# Mutating a minibinder against an S-layer homology domain protein

The target, an S-layer homology domain-containing protein from Paenibacillus sp. yr247: MHYAPKSKLSYAEAVQIIVKAFHLTFDKLRLFKLPNASNFYPNVMNDAWYSNSFIIAHFNGVVIPKDVNPSSTITREQFTKLLIPVLGRKYNLPMIKISANVKDQDQITPDIESFALRLIHYRITELDKDGNFLPKNELTRGEATTWVYNALHVTSAQKPSLSDKVTVSIEDE

The starting 76-residue minibinder: DREYTEEEKEEIEKRYQKVAEKVLKELGIEDYFSYLGERDGVPLLYVVVNDEKVAKYGRIFIYQKGNKIVVELELY

Here is the predicted structure of the unmutated complex.
């Protein structure tokens, strides 16, 4: 078995895991001009094994840093930023304003904080024995697999529904 | 799949880009990507929002339905 649950996970691997686990596709979207991954992410190699996953993720609204280094290791909060928007969009999980006792909440990057609270609320992962999330720790492959498994089981009890879309119609002039 | 002339693509893009710029300005979004394409044979402007400065992320779809231009927003 080639699975190494304690090994660190690269951004490229994390993106591919998200794309594959949630079966993200172009979903009938056809662009008139076919893009290269480097058009959106300058550090992404167009011929790399991960290139197609970055393209699919991008067009599915997966939140990837524009200056991403695909080979860099991903932290727990960075993986949260990839995972929670996909989960919320695909399965219409509501944003919940709750106060969780996350001891190290002030260490979470501010724009990820709400995603991390949802991660804990839906029990995709649990706080450690000291009440910490450990947002800056590097995520292991075992943790990523577990988080994805738990995320899929949270949503399996809910029907796919309308997204949190806001539709505005403007009369054609 | 439908075949669109370069003139048709240019006109569609101009029209929808104008709408996109107005919506994005009202939302305070400066960092995004836009692409012209189609979905189910309906031409659309597809916008990927990734603005780390204001922490806004998501997708916007702009297309015509009848005599109206529809703007669908999926913001996180």

The binder's first strand pairs with the target backbone at R30 and F32, and its fourth with target V166 through D172. Between them, its sheet covers target H58 and F59 and reaches toward K81 and D111. All structures and binding outcomes here are computed, not measured. Each step mutates the baseline, the best binder so far.

## Step 1: E38Y/R39E

The E38Y/R39E variant shows sharply reduced predicted binding, with no reliable pose. On the first strand, binder E38 had formed a salt bridge with target R30, while R39 grazed target D27 and K28. Losing that bridge or reversing the neighboring charge could be responsible.

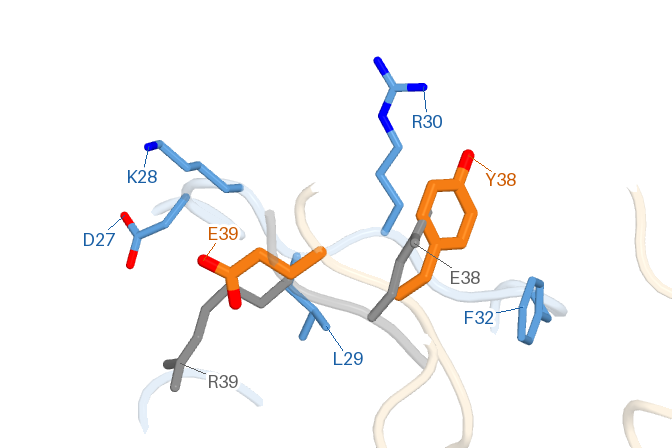
E38Y/R39E, with old side chains gray, new ones orange, and target D27, K28, L29, R30 and F32 blue. Only one of the repeated predictions is pictured each time, with dashes for its possible hydrogen bonds; the description keeps to bonds found in a majority of the models.

## Step 2: Y57F/V71L

At first look, Y57F/V71L seems to hurt predicted binding. Binder Y57, on the third strand, packs against target V63 and K81 and hydrogen-bonds to K81 and D111; phenylalanine, lacking the hydroxyl, holds no lasting contact. Binder L71 adds packing on target V168 and I170, apparently without compensating.

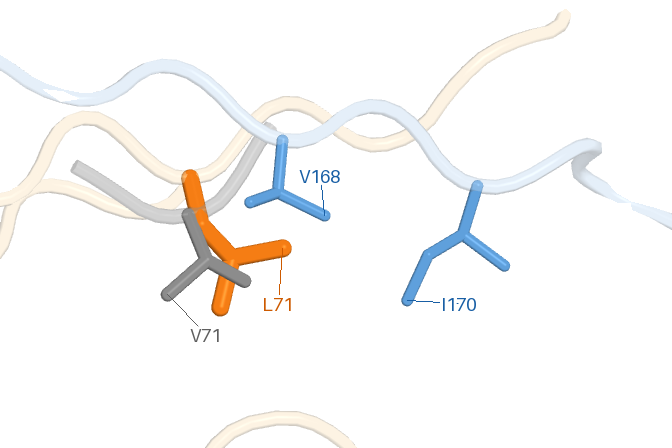
V71L beside target V168 and I170.

## Step 3: V48I/A55G

Evaluated in the model, V48I/A55G helps binding and becomes the baseline. On the second strand, the larger isoleucine keeps target H58 and also reaches F59, while glycine nearly lets go of target D111. Better hydrophobic coverage is plausible, though neither mutation is isolated.

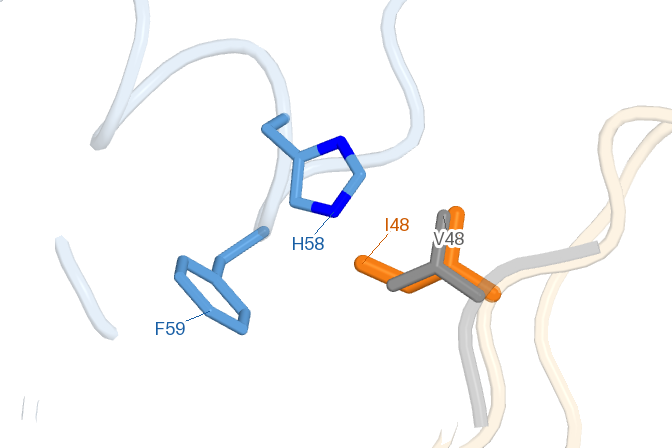
V48I beside target H58 and F59.

## Step 4: Y46F/Y57N

Y46F/Y57N keeps predicted affinity near the baseline and is not retained. Binder F46 still packs on target L29 and F59 but cannot hydrogen-bond to the F59 backbone. Binder N57 keeps only target V63. The tyrosines' hydrogen bonds look dispensable, unless the two mutations offset each other.

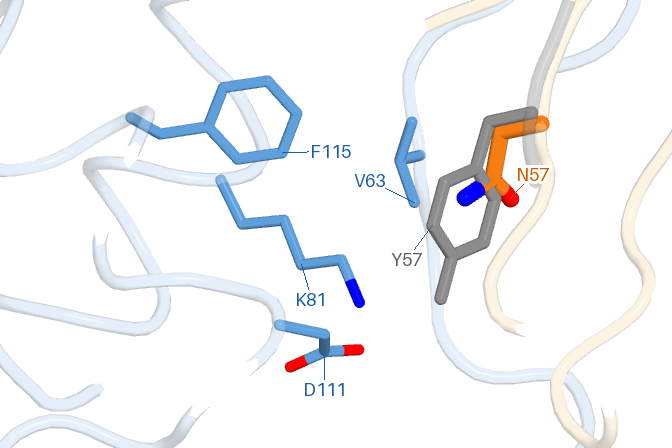
Y57N with target V63, K81, D111 and F115.

## Step 5: V70E

With V70E introduced, predicted affinity holds steady, and the baseline stays. Valine on the fourth strand only brushes the target, whereas glutamate lies against target T167 and S169 and hydrogen-bonds to the serine. The cost of desolvating a carboxylate may cancel the benefit.

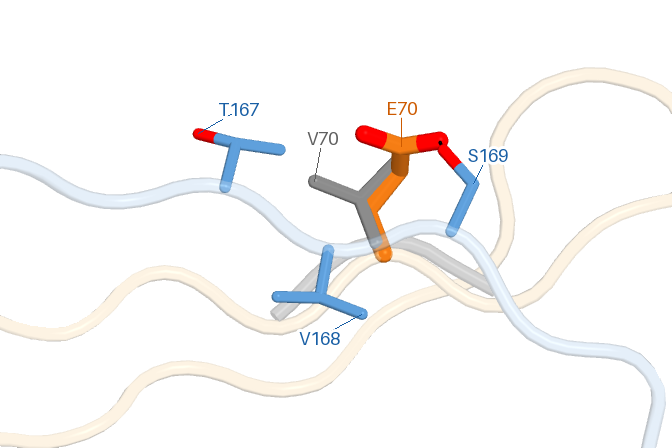
V70E opposite target T167, V168 and S169.

## Step 6: Y46L

The way I see it, Y46L is a predicted gain for binding, and it joins the baseline. Leucine gives up target L29 and the backbone hydrogen bond but stays on target F59, while binder L44 regains L29. A smaller aliphatic side chain may let the second strand settle better.

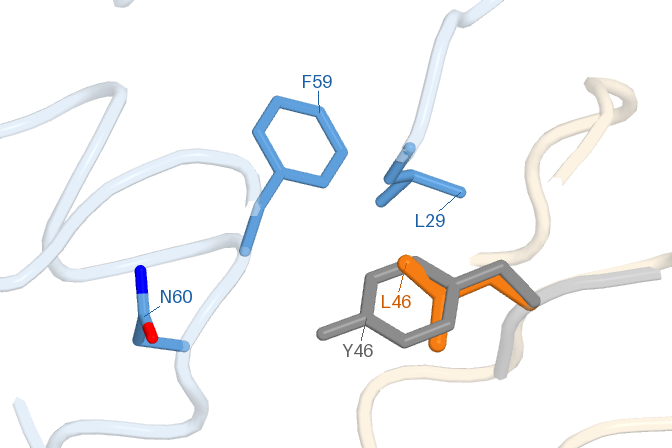
Y46L with target L29, F59 and N60.

## Step 7: F33D/L46M/V70I

The F33D/L46M/V70I variant shows essentially unchanged predicted binding and is set aside. Binder D33 loses the ring's packing on target F40, H58 and K66, M46 adds target L29, and I70 only skims target S169. Either the ring matters little or methionine compensates.

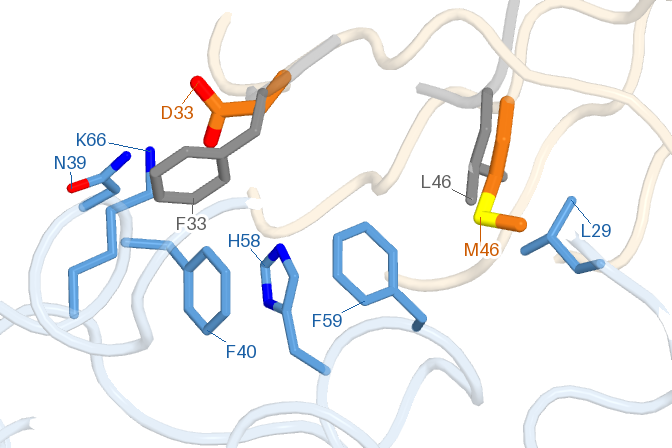
F33D/L46M with target L29, F40, H58, F59 and K66.

## Step 8: K68Q

On a quick pass, K68Q seems binding-neutral in the model and is not kept. Lysine grazes target S169 through E171; glutamine contacts target T167 and hydrogen-bonds to S169. As with V70E, a bond to this serine seems to buy little.

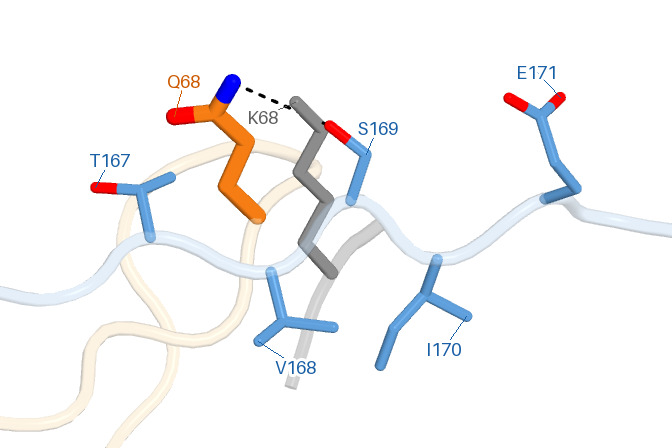
K68Q opposite target T167 through E171.

## Step 9: Y35F/E38Y

Binding is modelled for Y35F/E38Y, which hurts it badly and leaves no dependable pose. The mutations remove the groups that hydrogen-bond to target H58 and form the salt bridge with target R30. E38Y is shared with step 1, making it a suspect, though neither step isolates it.

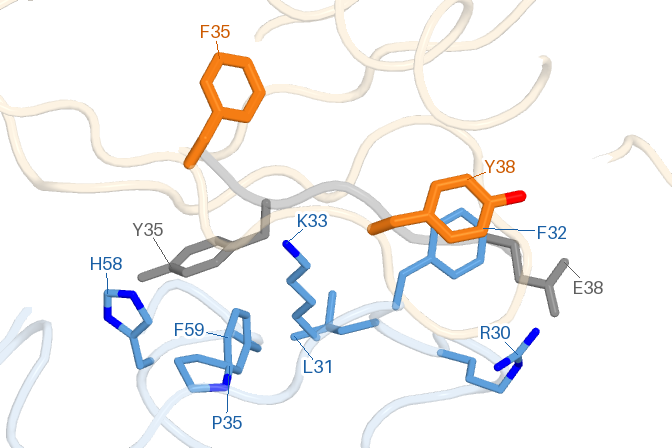
Y35F/E38Y laid onto the earlier pose, near target R30, F32, H58 and F59.

## Step 10: R15H

R15H leaves expected affinity at the baseline and is not adopted. In the binder's helix, histidine loses arginine's salt bridge with target D172. Binder Q64 and N67 pick up hydrogen bonds to that aspartate, perhaps making up the difference.

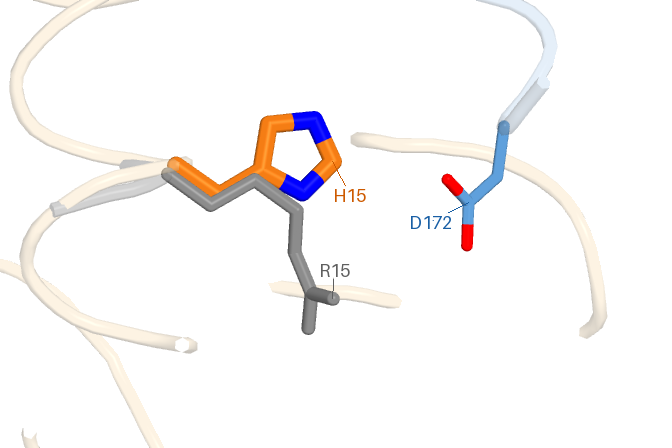
R15H beside target D172.

## Step 11: L44P/I48M

With L44P/I48M introduced, predicted affinity falls steeply. Binder M48 still covers target H58 and F59, but P44 largely loses target L29, and first-strand contacts with target K28, R30 and H58 drop away. I suspect the proline, which lacks an amide hydrogen and tends to distort strands.

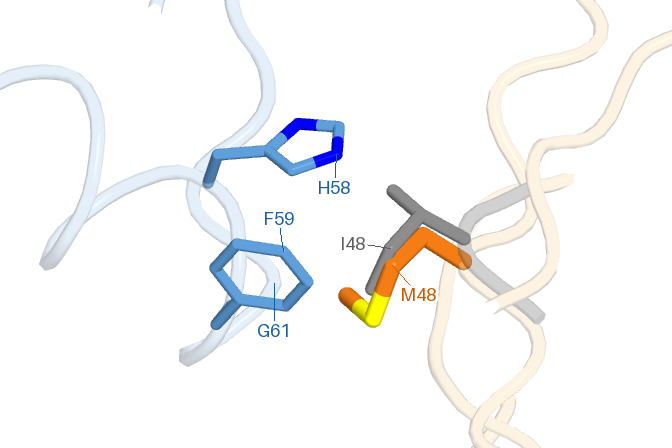
I48M with target H58, F59 and G61.

## Step 12: Y57D

As I read it, Y57D is a large loss for predicted binding. Aspartate keeps target V63 but loses K81 and D111. Similarly sized asparagine did likewise and was tolerated alongside Y46F, so the likely problem is negative charge near target D111.

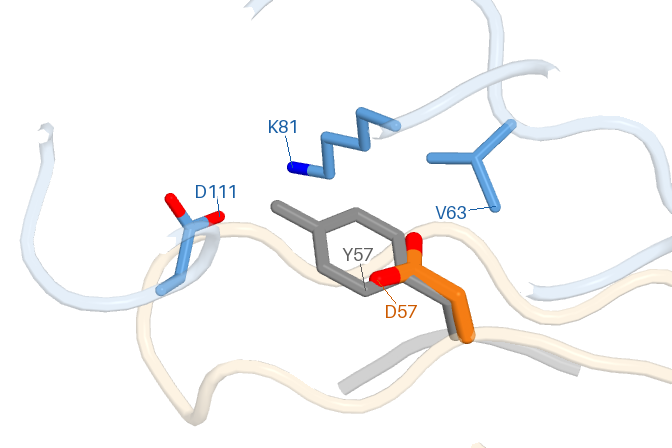
Y57D with target V63, K81 and D111.

## Step 13: Y35R/I69L/L75W

The Y35R/I69L/L75W variant shows greatly reduced predicted binding. Binder R35 abandons the tyrosine's place on target H58 and F59 for L31 and K33. Binder L69 pairs with target V168 instead of I170, suggesting a slipped strand register, and binder W75 finds no stable partner. The damage could come from either edge of the sheet.

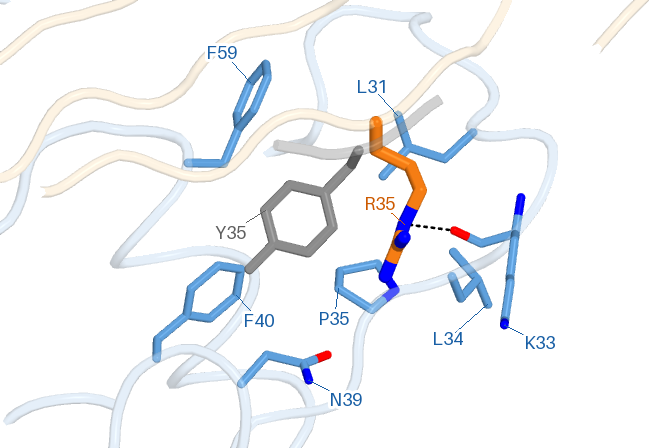
Y35R with target L31, K33, P35 and F59.

## Step 14: L36Y/G55A

At a glance, L36Y/G55A seems to hurt modelled binding. Binder Y36 keeps leucine's backbone bond and packing with target F32, and A55 does not recover target D111. Those contacts explain little, although elsewhere binder D40 loses its salt bridge with target K28.

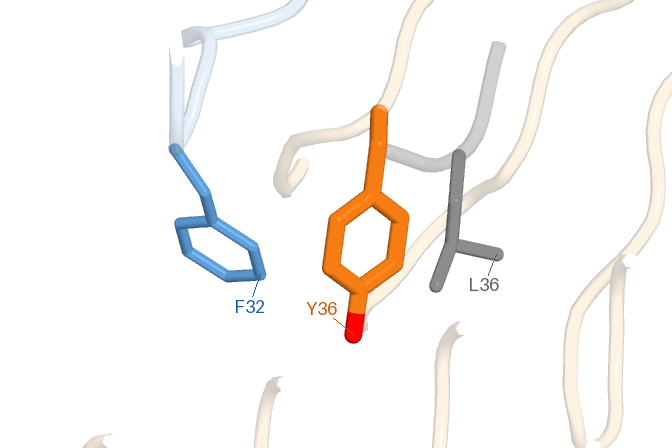
L36Y beside target F32.

## Step 15: R39L/D40T/Q64W

Evaluated computationally, R39L/D40T/Q64W hurts binding severely, and no convincing pose emerges. In the baseline, binder R39 packs against target K28 and D40 pairs with its charge, while Q64 grazes target D172. Losing the hold on that lysine could matter, as could tryptophan's bulk.

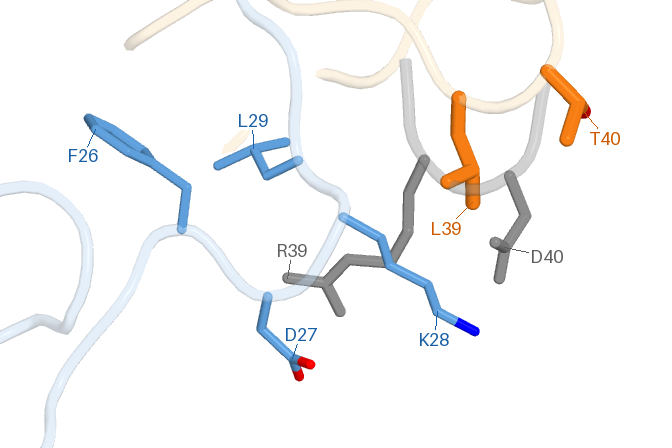
R39L/D40T laid onto the earlier pose, near target F26 through L29.

## Step 16: R15K/V70E/L73M

Against the baseline, R15K/V70E/L73M raises predicted affinity and is carried forward. Binder K15 preserves the salt bridge with target D172, M73 keeps the backbone bond and packing with target V166, and E70 again engages target T167 and S169. Binder D40 and Q64 gain hydrogen bonds to target K28 and D172, respectively. V70E alone was neutral earlier, so the gain probably involves the other mutations or the combination.

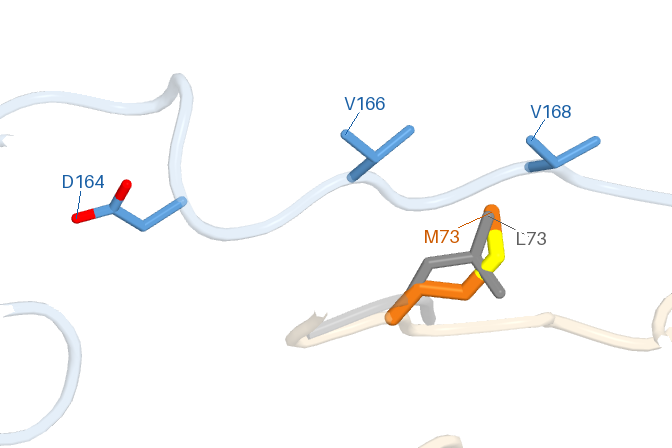
L73M with target D164, V166 and V168.

## Step 17: I48F/M73Y

With I48F/M73Y introduced, computed affinity drops sharply. Binder F48 keeps target H58 but trades F59 for G61, while Y73 keeps target V166 and adds V168. Either ring may be too bulky for its place.

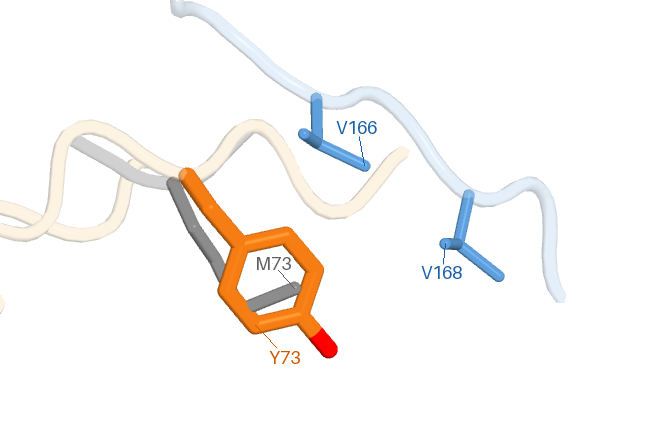
M73Y beside target V166 and V168.

## The final design: R15K/Y46L/V48I/A55G/V70E/L73M

The best design comes from step 16 and is predicted to bind far better than the start, with a confidently modelled interface: DREYTEEEKEEIEKKYQKVAEKVLKELGIEDYFSYLGERDGVPLLLVIVNDEKVGKYGRIFIYQKGNKIEVEMELY

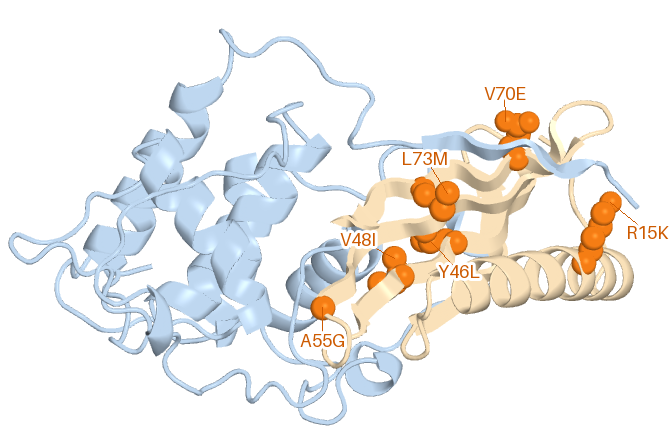
The final complex, target pale blue and binder pale orange, with side chains that differ from the start as orange spheres.

## What this target wants

The predictions favor a sheet paired at both edges: binder 36, 38 and 40 with target F32, R30 and K28, and binder 69, 71 and 73 with target I170, V168 and V166. Between them, they favor moderate aliphatic side chains, with binder L44 on target L29, L46 on F59, and I48 on H58 and F59. The best models also keep binder Y35 against target H58, E38 opposite target R30, and a positive residue at 15 for target D172.

Binder position 57 suits tyrosine, may tolerate asparagine, and is predicted to suffer badly from aspartate. Added hydrogen bonds to target S169 do little alone. On evidence from combined mutations only, the predictions also discourage proline at binder 44, aromatic rings at 48 and 73, and replacing binder Y35 or the charged stretch from E38 to D40.